# An antibody Fv against biotin carboxyl carrier protein

The starting design is an antibody Fv that sits over a protruding turn of the biotin carboxyl carrier protein of bacterial acetyl-CoA carboxylase. All structures and binding outcomes here come from a structure prediction model, and none is measured in an assay.

Target sequence: MVVPEDEAAQNASLIKSPMVGTFYRSPTPDAPPFIQVGSIVQPDTIVCILEAMKVMNEIKAGLHGKVTEILAENASPVEFGQPLFRLGPV

Starting design: VH: QVHLQQSGAELMKPGASVKISCKATGYIFTGYFIEWVKQRPGHGLEWLGEIQPFLGKAHYNEKFKGKATFTTDTSSNTAYMQLSSLTSEDSAVYYCSRMDGLTGESYWGQGTSVTVSS VL: DIVMTQATPSIPVTPGESVSISCRSNKSTVKGDPDNALYWFLQRPGQSPRLLIFRDDLRGSGVPDRFSGSGSGTAFTLRISRVEAADVGIYFCLQELGNTSTFGAGTKLELK

In silico complex, binder last:
Amino acid sequence: MVVPEDEAAQNASLIKSPMVGTFYRSPTPDAPPFIQVGSIVQPDTIVCILEAMKVMNEIKAGLHGKVTEILAENASPVEFGQPLFRLGPV
Amino acid sequence: QVHLQQSGAELMKPGASVKISCKATGYIFTGYFIEWVKQRPGHGLEWLGEIQPFLGKAHYNEKFKGKATFTTDTSSNTAYMQLSSLTSEDSAVYYCSRMDGLTGESYWGQGTSVTVSS
Amino acid sequence: DIVMTQATPSIPVTPGESVSISCRSNKSTVKGDPDNALYWFLQRPGQSPRLLIFRDDLRGSGVPDRFSGSGSGTAFTLRISRVEAADVGIYFCLQELGNTSTFGAGTKLELK
Repeated sequence: MVVPEDEAAQNASLIKSPMVGTFYRSPTPDAPPFIQVGSIVQPDTIVCILEAMKVMNEIKAGLHGKVTEILAENASPVEFGQPLFRLGPV
Repeated sequence: QVHLQQSGAELMKPGASVKISCKATGYIFTGYFIEWVKQRPGHGLEWLGEIQPFLGKAHYNEKFKGKATFTTDTSSNTAYMQLSSLTSEDSAVYYCSRMDGLTGESYWGQGTSVTVSS
Repeated sequence: DIVMTQATPSIPVTPGESVSISCRSNKSTVKGDPDNALYWFLQRPGQSPRLLIFRDDLRGSGVPDRFSGSGSGTAFTLRISRVEAADVGIYFCLQELGNTSTFGAGTKLELK
């Protein structure tokens, strides 16, 4: 049984939502986004805010890499496990 | 430790406006909603609405739209509620509150009494 | 508009008894939806309200396990086992639906 290598690698290169909530790219409406395409992230880098249950939760990348794509829309709902950012080689 | 400190009692005349403050300490102010609640004797608790300091967006109980206005000042970690065109029906104790819906931690201010008299 | 009904305005109790307080809504809750949930609060005489139950049946921080919430949809119950004198006060339910919330009228718990 062979799992396609690109599918497994692609899943390992995603920052996924740890909860149901509303996705925000910036720490305030007037501020620049935490990260953008081209940003280098470390596991502890704050990448977004998820608002749930009256709490604004800072979300860490949890991975090291370079942001290649933003997969969620600002101010839009996201589900548990939904991809938020794609990472590639630094 | 989390604390919500409200401004002192207000004695007001009909038709005036009043602004109540709620100063938050002990947590990241922009991380939580502030709820506003009214309590008249014999009428129980009424939810007035809430404000999200992160976005500065407020949600109002329709009954109180135009009566209550919520603002925040994130530089002083303070939420405000203004009541306009005061009548005797606005005489009440007003509370601010912060809820963490993930953990069940909840904190309430001590209440601010507003008395409207002729 | 959410209409919350606490049909019983006052319940007399003897310390050590168990009591149930009911709350009904005209708008059904959805289990697991953080924006459509039922809460219970206690206000003791002269005090600010205190959270007892959040998201239908979860106890708030520091709330004793003799308080329990149950129910779903449009009907909810707060149960208090082994009532103590300190449990005297007014119990309010609150339903959150989307961007709005509504309190019930309250149920007063009094010692006989």

HC and LC denote the heavy and light chains, each numbered sequentially.

The target's turn presents M53 and K54 between two strands. Target K54 forms salt bridges with HC E35, HC E50 and LC E96, while HC L102, LC P34 and LC R55 surround target M53. To one side, HC F54 and L55 cover a patch around target Y24 and P27. Each design is compared with the reference, meaning the best so far, which is initially the starting design.

## The turn and its flanking strands

What happens with HC G31->L, F33->W, E35->D and L55->N, in CDR-H1 and CDR-H2? The modelled interface deteriorates, and no reliable pose emerges. In the reference, HC G31 and F33 make backbone hydrogen bonds to target M56 and K54, and HC L55 touches target Y24 and P29. A shorter acid at HC 35 might not reach the lysine, but any of the swaps could be responsible.

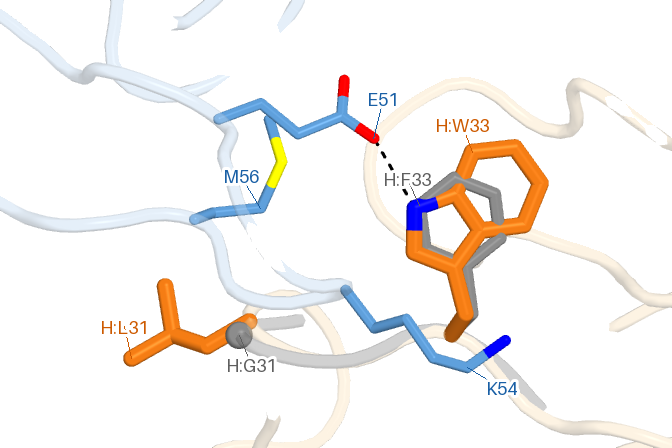
HC F33->W and G31->L near target E51, K54 and M56, with old side chains gray, new ones orange and target residues blue. These views use one predicted model apiece and draw its polar contacts as dashes; the discussion ignores those that don't recur across predictions.

How do HC G31->F in CDR-H1 and G101->R in CDR-H3 fare? They are predicted to boost binding, and this design becomes the reference. HC F31 keeps the backbone bond to target M56 and adds a ring against target M56 and E58. HC R101 trades glycine's backbone bond to target M53 for packing on target M53 and K54, despite sharing the lysine's charge.

Around target K54, a backbone bond from LC G98 and packing by HC E50 appear, while the HC E35 salt bridge and HC F33 backbone bond disappear. HC F33 also leaves target E51. The added packing may outweigh these losses, though neither swap is isolated.

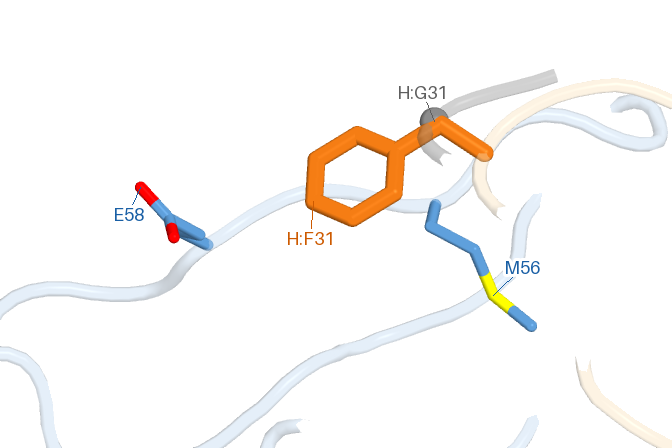
HC G31->F beside target M56 and E58.

What follows from HC Q52->M in CDR-H2 with R101->V? The calculation strongly disfavors the pair and cannot place the Fv with confidence. HC Q52 only grazes target M56 in the reference, whereas HC R101 lies along the turn. Valine is short and branches near the backbone, which may suit that site poorly, but the methionine could equally be at fault.

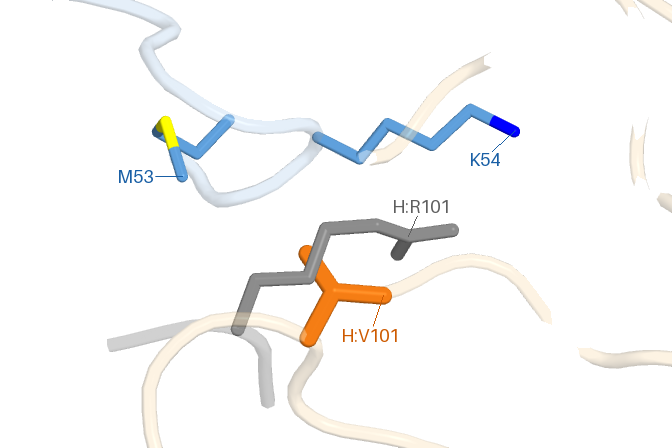
HC R101->V beside target M53 and K54.

Consider HC F33->Q, D100->M and R101->Y with LC R55->M: what results? Predicted binding diminishes sharply, with no dependable pose. These swaps alter the packing of HC F33 and R101 on target K54, of LC R55 on target M53, and the faint touch of HC D100 on target V55. Changing so much of the turn's surroundings may spoil the fit.

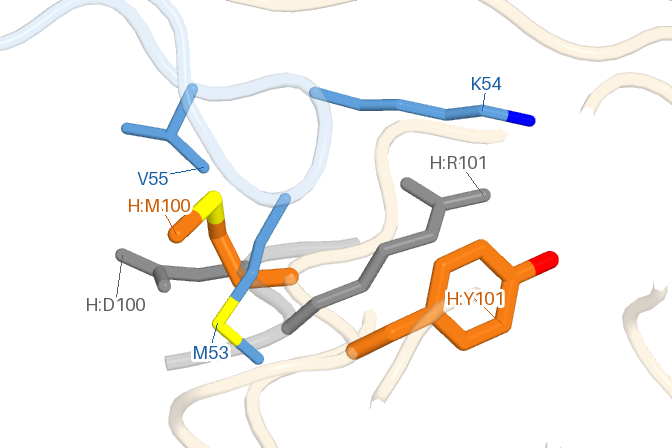
HC R101->Y and D100->M, laid onto the earlier design's pose, near target M53, K54 and V55.

What about HC Y32->T, F33->W, R101->Q and L102->I? The modelled interface deteriorates badly, and its geometry becomes uncertain. In the reference these residues line target M53, K54 and V55. Threonine offers target V55 less surface than tyrosine does, and tryptophan needs more room beside target K54, but their separate effects are unknown.

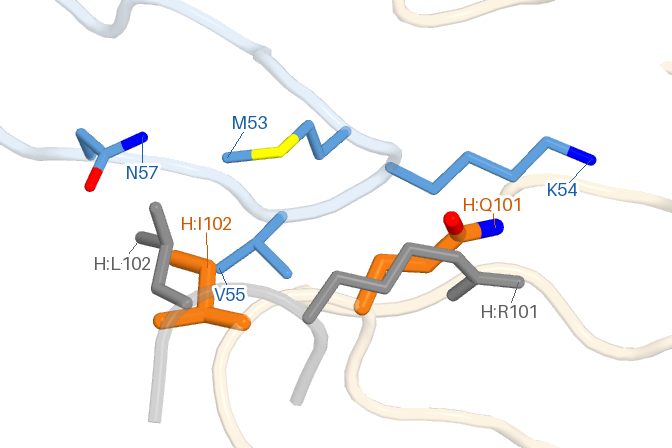
HC R101->Q and L102->I near target M53, K54, V55 and N57.

## CDR-H2 and the rim of the site

Does anything change with HC F54->M and, in CDR-L3, LC N99->M? The calculation rates this design about level with the reference, which stays. HC F54 covers target Y24, P27, T28, P29 and M56, while methionine reaches target P27, I49 and M56, and HC L55 now meets target M56 too. LC 99 loses its faint touch on target K54, and LC G98 its bond to that residue. The patch apparently can accept a flexible nonpolar chain in place of a ring.

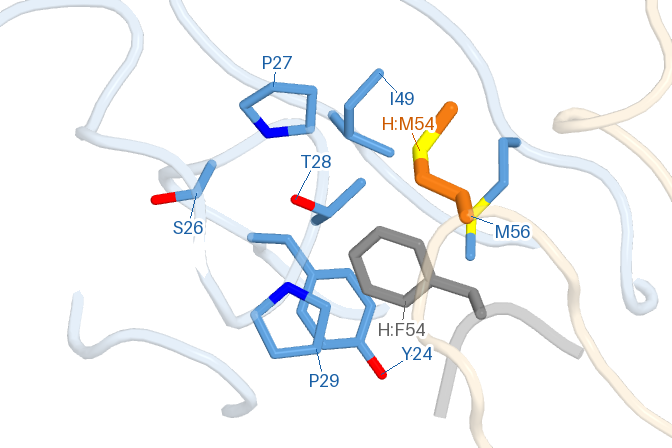
HC F54->M among target Y24, S26, P27, T28, P29, I49 and M56.

Where do HC Y32->H, F54->L, L55->G and D100->F lead? They are predicted to diminish binding greatly, leaving no trustworthy pose. Shrinking both HC 54 and 55 plausibly uncovers the patch around target Y24. The other swaps change both of the reference's contacts with target V55, so the cause remains open.

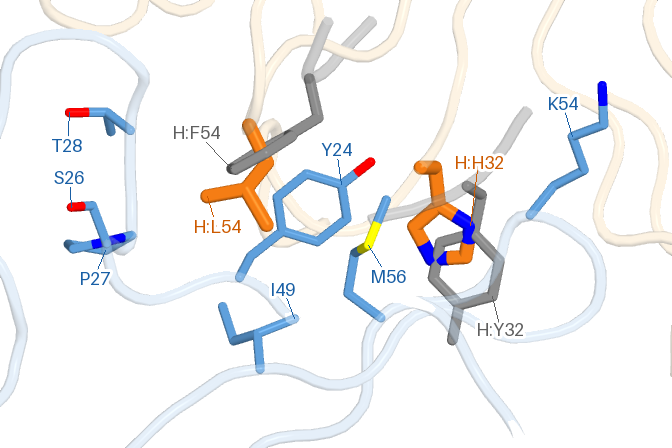
HC F54->L and Y32->H near target Y24, S26, P27, T28, I49, K54 and M56.

## CDR-H3 and its neighbors

What comes of HC T30->L, R101->S and L102->Y with LC E96->D? The design is disfavored by the calculation, and its placement is unresolved. HC T30 merely brushes target M56 in the reference, but HC R101 and L102 rest on target M53, and LC E96 pairs with target K54. Aspartate keeps the charge with less reach, which could strain that salt bridge, though the other swaps may also contribute.

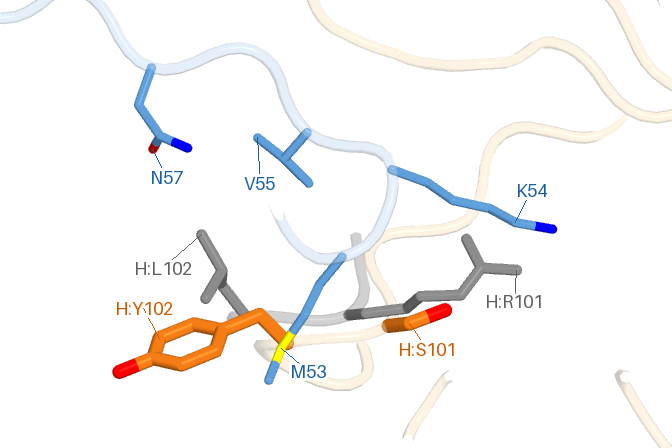
HC R101->S and L102->Y near target M53, K54, V55 and N57.

How does the model treat HC F33->L with L102->Q? The modelled interface improves greatly, making this the new reference. Leucine at HC 33 still packs against target K54, although HC E50 no longer does. HC Q102 retains the contact with target M53, adds target V55, and hydrogen bonds to the backbone of target A52. Glutamine seems well suited here, with a stem for packing and an amide for the backbone, but the gain belongs to the pair.

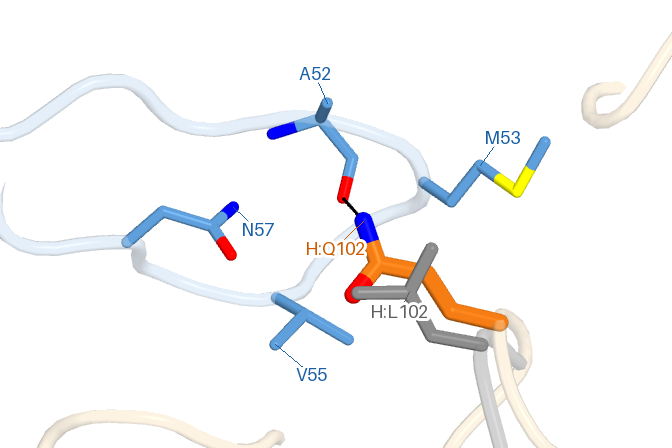
HC L102->Q near target A52, M53, V55 and N57.

What is the effect of HC L33->G and F54->T? Predicted binding falls steeply, and the model settles on no convincing pose. Glycine removes the side chain lying against target K54. Threonine is probably too small to span target Y24, P27, T28, I49 and M56 as phenylalanine does. Either loss of packing could explain the result.

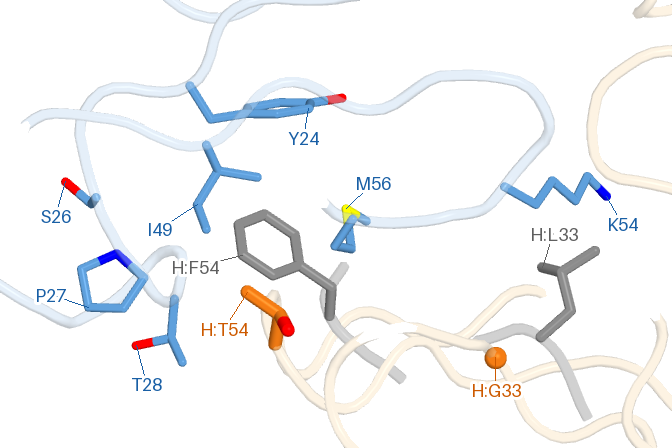
HC F54->T and L33->G near target Y24, S26, P27, T28, I49, K54 and M56.

And HC T30->L, D100->F and Q102->W with LC G98->V? This combination is heavily disfavored by the calculation, which yields no firm pose. HC T30 and D100 hardly meet the target in the reference, but HC Q102 bonds to target A52 and LC G98 to target K54. Every swap adds bulk, so crowding around the turn is a reasonable guess.

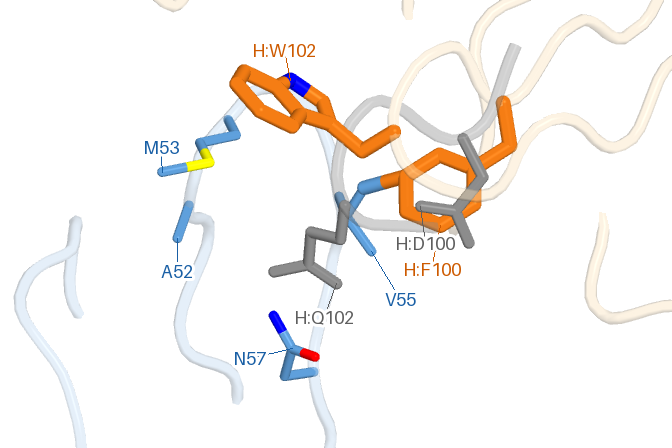
HC Q102->W and D100->F near target A52, M53, V55 and N57.

## Around target E51 and K54

What do HC L33->Y, Q52->N and D100->N do together with LC D35->E? The modelled interface improves, and the reference now carries all of these swaps. HC Y33 keeps the packing on target K54 and adds a hydrogen bond to target E51. HC N52 only skims target E51 and M56, where glutamine packed on the latter. HC 100 still just brushes target V55, and LC 35 has no lasting contact either way. The tyrosine hydroxyl is the most visible gain, but it is not tested alone.

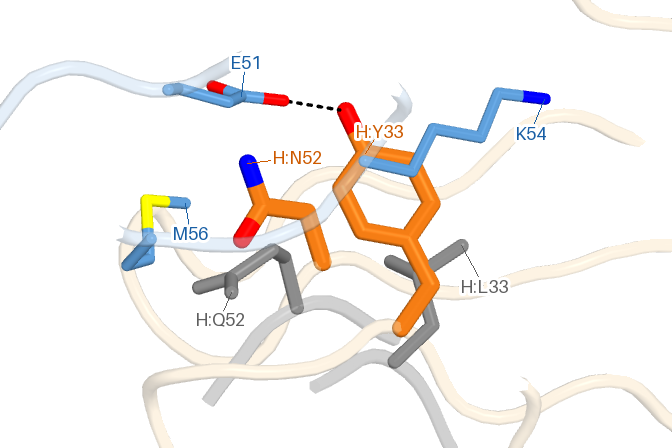
HC L33->Y and Q52->N near target E51, K54 and M56.

Do HC M99->I in CDR-H3 and LC L38->I in CDR-L1 make a difference? Predicted binding is essentially unchanged, and the reference stands. Neither position touches the target consistently before or after, which fits a neutral exchange of similar nonpolar residues.

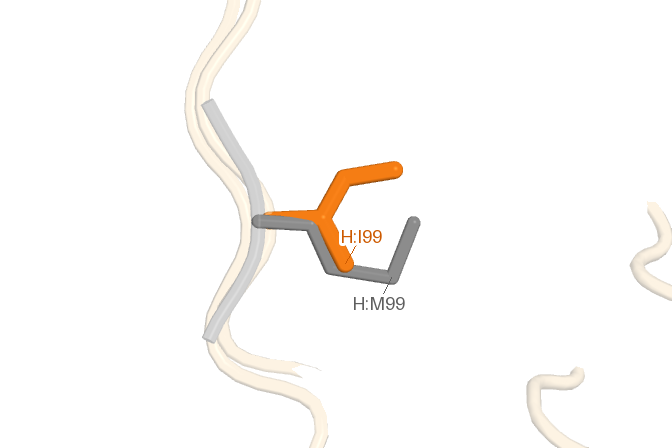
HC M99->I, with no target residue close enough to be drawn.

What if HC M99->I is paired with R101->A? The modelled interface holds about steady, so the reference is kept. HC 99 again stays clear of the target. Alanine gives up arginine's packing on target M53 and K54, only grazing target M53 and V55, but it also removes a positive charge near the lysine. These effects may cancel, and arginine appears dispensable in this setting.

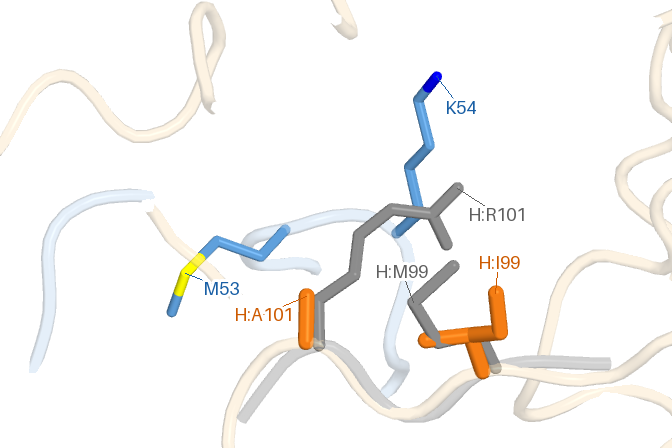
HC R101->A and M99->I near target M53 and K54.

How do HC Y33->Q, N52->S and F54->L with LC G98->P turn out? The calculation disfavors them by a wide margin and offers no credible pose. The design gives up the rings that meet target E51, K54 and the Y24 patch, while HC N52 has little contact to lose. Proline also restricts the backbone where LC G98 bonds to target K54, so several causes are possible.

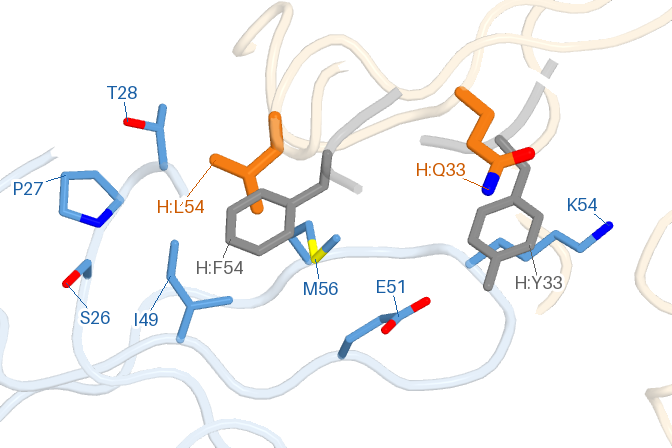
HC F54->L and Y33->Q near target S26, P27, T28, I49, E51, K54 and M56.

## CDR-H1 and CDR-H2 across the target face

What results from HC E50->R and L55->F? The pair is predicted to diminish binding severely. HC R50 still packs against target K54, but a salt bridge gives way to like charges side by side, and HC Y33 loses its bond to target E51. HC F55 extends leucine's contact with target Y24 to target P29. Charge reversal is the likelier cause, although the swaps are not separated.

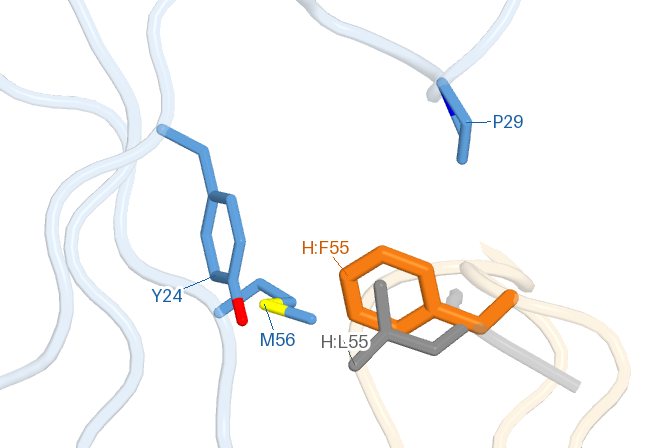
HC L55->F near target Y24, P29 and M56.

How does a design with HC F31->L, Y33->E, F54->Y and R101->K compare? Its modelled interface deteriorates markedly. HC L31 keeps its contacts with target M56 and E58 but loses target I49. HC E33 still lies against target K54, yet drops the bond to target E51 and may repel that acid. HC K101 retains the like charge near target K54 without the packing. HC Y54 gains target P29 and a backbone bond to target S26, apparently too little to compensate.

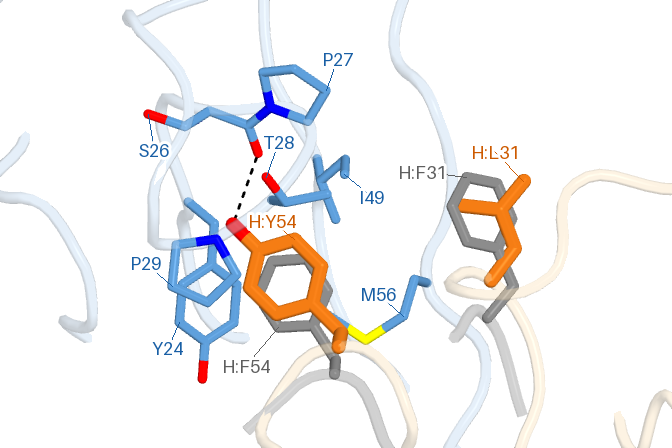
HC F54->Y and F31->L near target Y24, S26, P27, T28, P29, I49 and M56.

What happens with HC F31->R, Y33->L, F54->W and Q102->L? The calculation strongly disfavors this design. HC R31 gains a salt bridge with target E58, and HC W54 gains target P29 and a backbone bond to target P27, but both lose target I49. The leucines forfeit the hydrogen bonds to target E51 and A52, along with HC 102's packing on target V55. The new polar contacts seem not to make up for those surrendered.

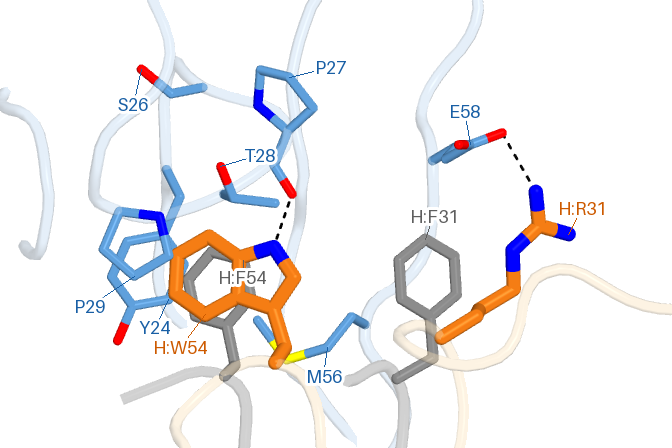
HC F54->W and F31->R near target Y24, S26, P27, T28, P29, M56 and E58.

## The interface as a whole

The best design is the reference carrying HC G31->F, F33->Y, Q52->N, D100->N, G101->R and L102->Q with LC D35->E. The calculation favors it far above the start and is confident of its interface.

Final design: VH: QVHLQQSGAELMKPGASVKISCKATGYIFTFYYIEWVKQRPGHGLEWLGEINPFLGKAHYNEKFKGKATFTTDTSSNTAYMQLSSLTSEDSAVYYCSRMNRQTGESYWGQGTSVTVSS VL: DIVMTQATPSIPVTPGESVSISCRSNKSTVKGDPENALYWFLQRPGQSPRLLIFRDDLRGSGVPDRFSGSGSGTAFTLRISRVEAADVGIYFCLQELGNTSTFGAGTKLELK

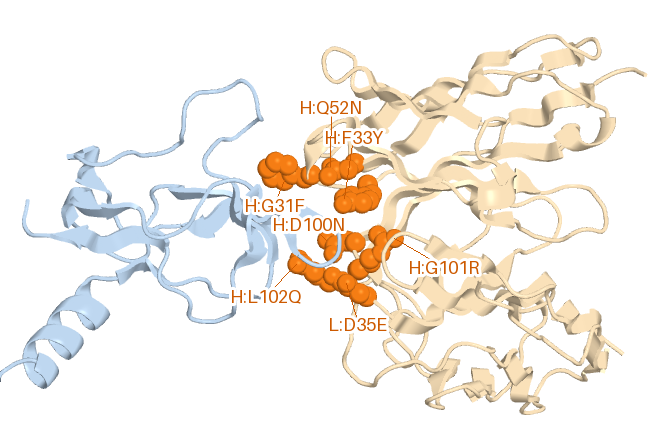
The whole final complex, with the target pale blue, the binder pale orange and side chains that differ from the start as orange spheres.

The predictions favor surrounding target K54 with acids at HC 50 and LC 96 and a backbone bond from LC G98, while LC P34 and R55 cover target M53. They favor side chains that both pack and hydrogen bond beside the turn: tyrosine at HC 33 for target E51 and K54, and glutamine at HC 102 for target A52, M53 and V55.

Nonpolar surface completes the modelled site, with HC F31 on target I49 and M56, HC Y32 on target V55, and HC F54 and L55 on the target Y24 patch. Methionine appears tolerable at HC 54, as does alanine at HC 101.

The predictions argue against a positive charge at HC 50, shrinking HC 33 and 54 together, and adding bulk at several points around the turn. Since these changes come in groups, they are cautions about combinations more than verdicts on single residues.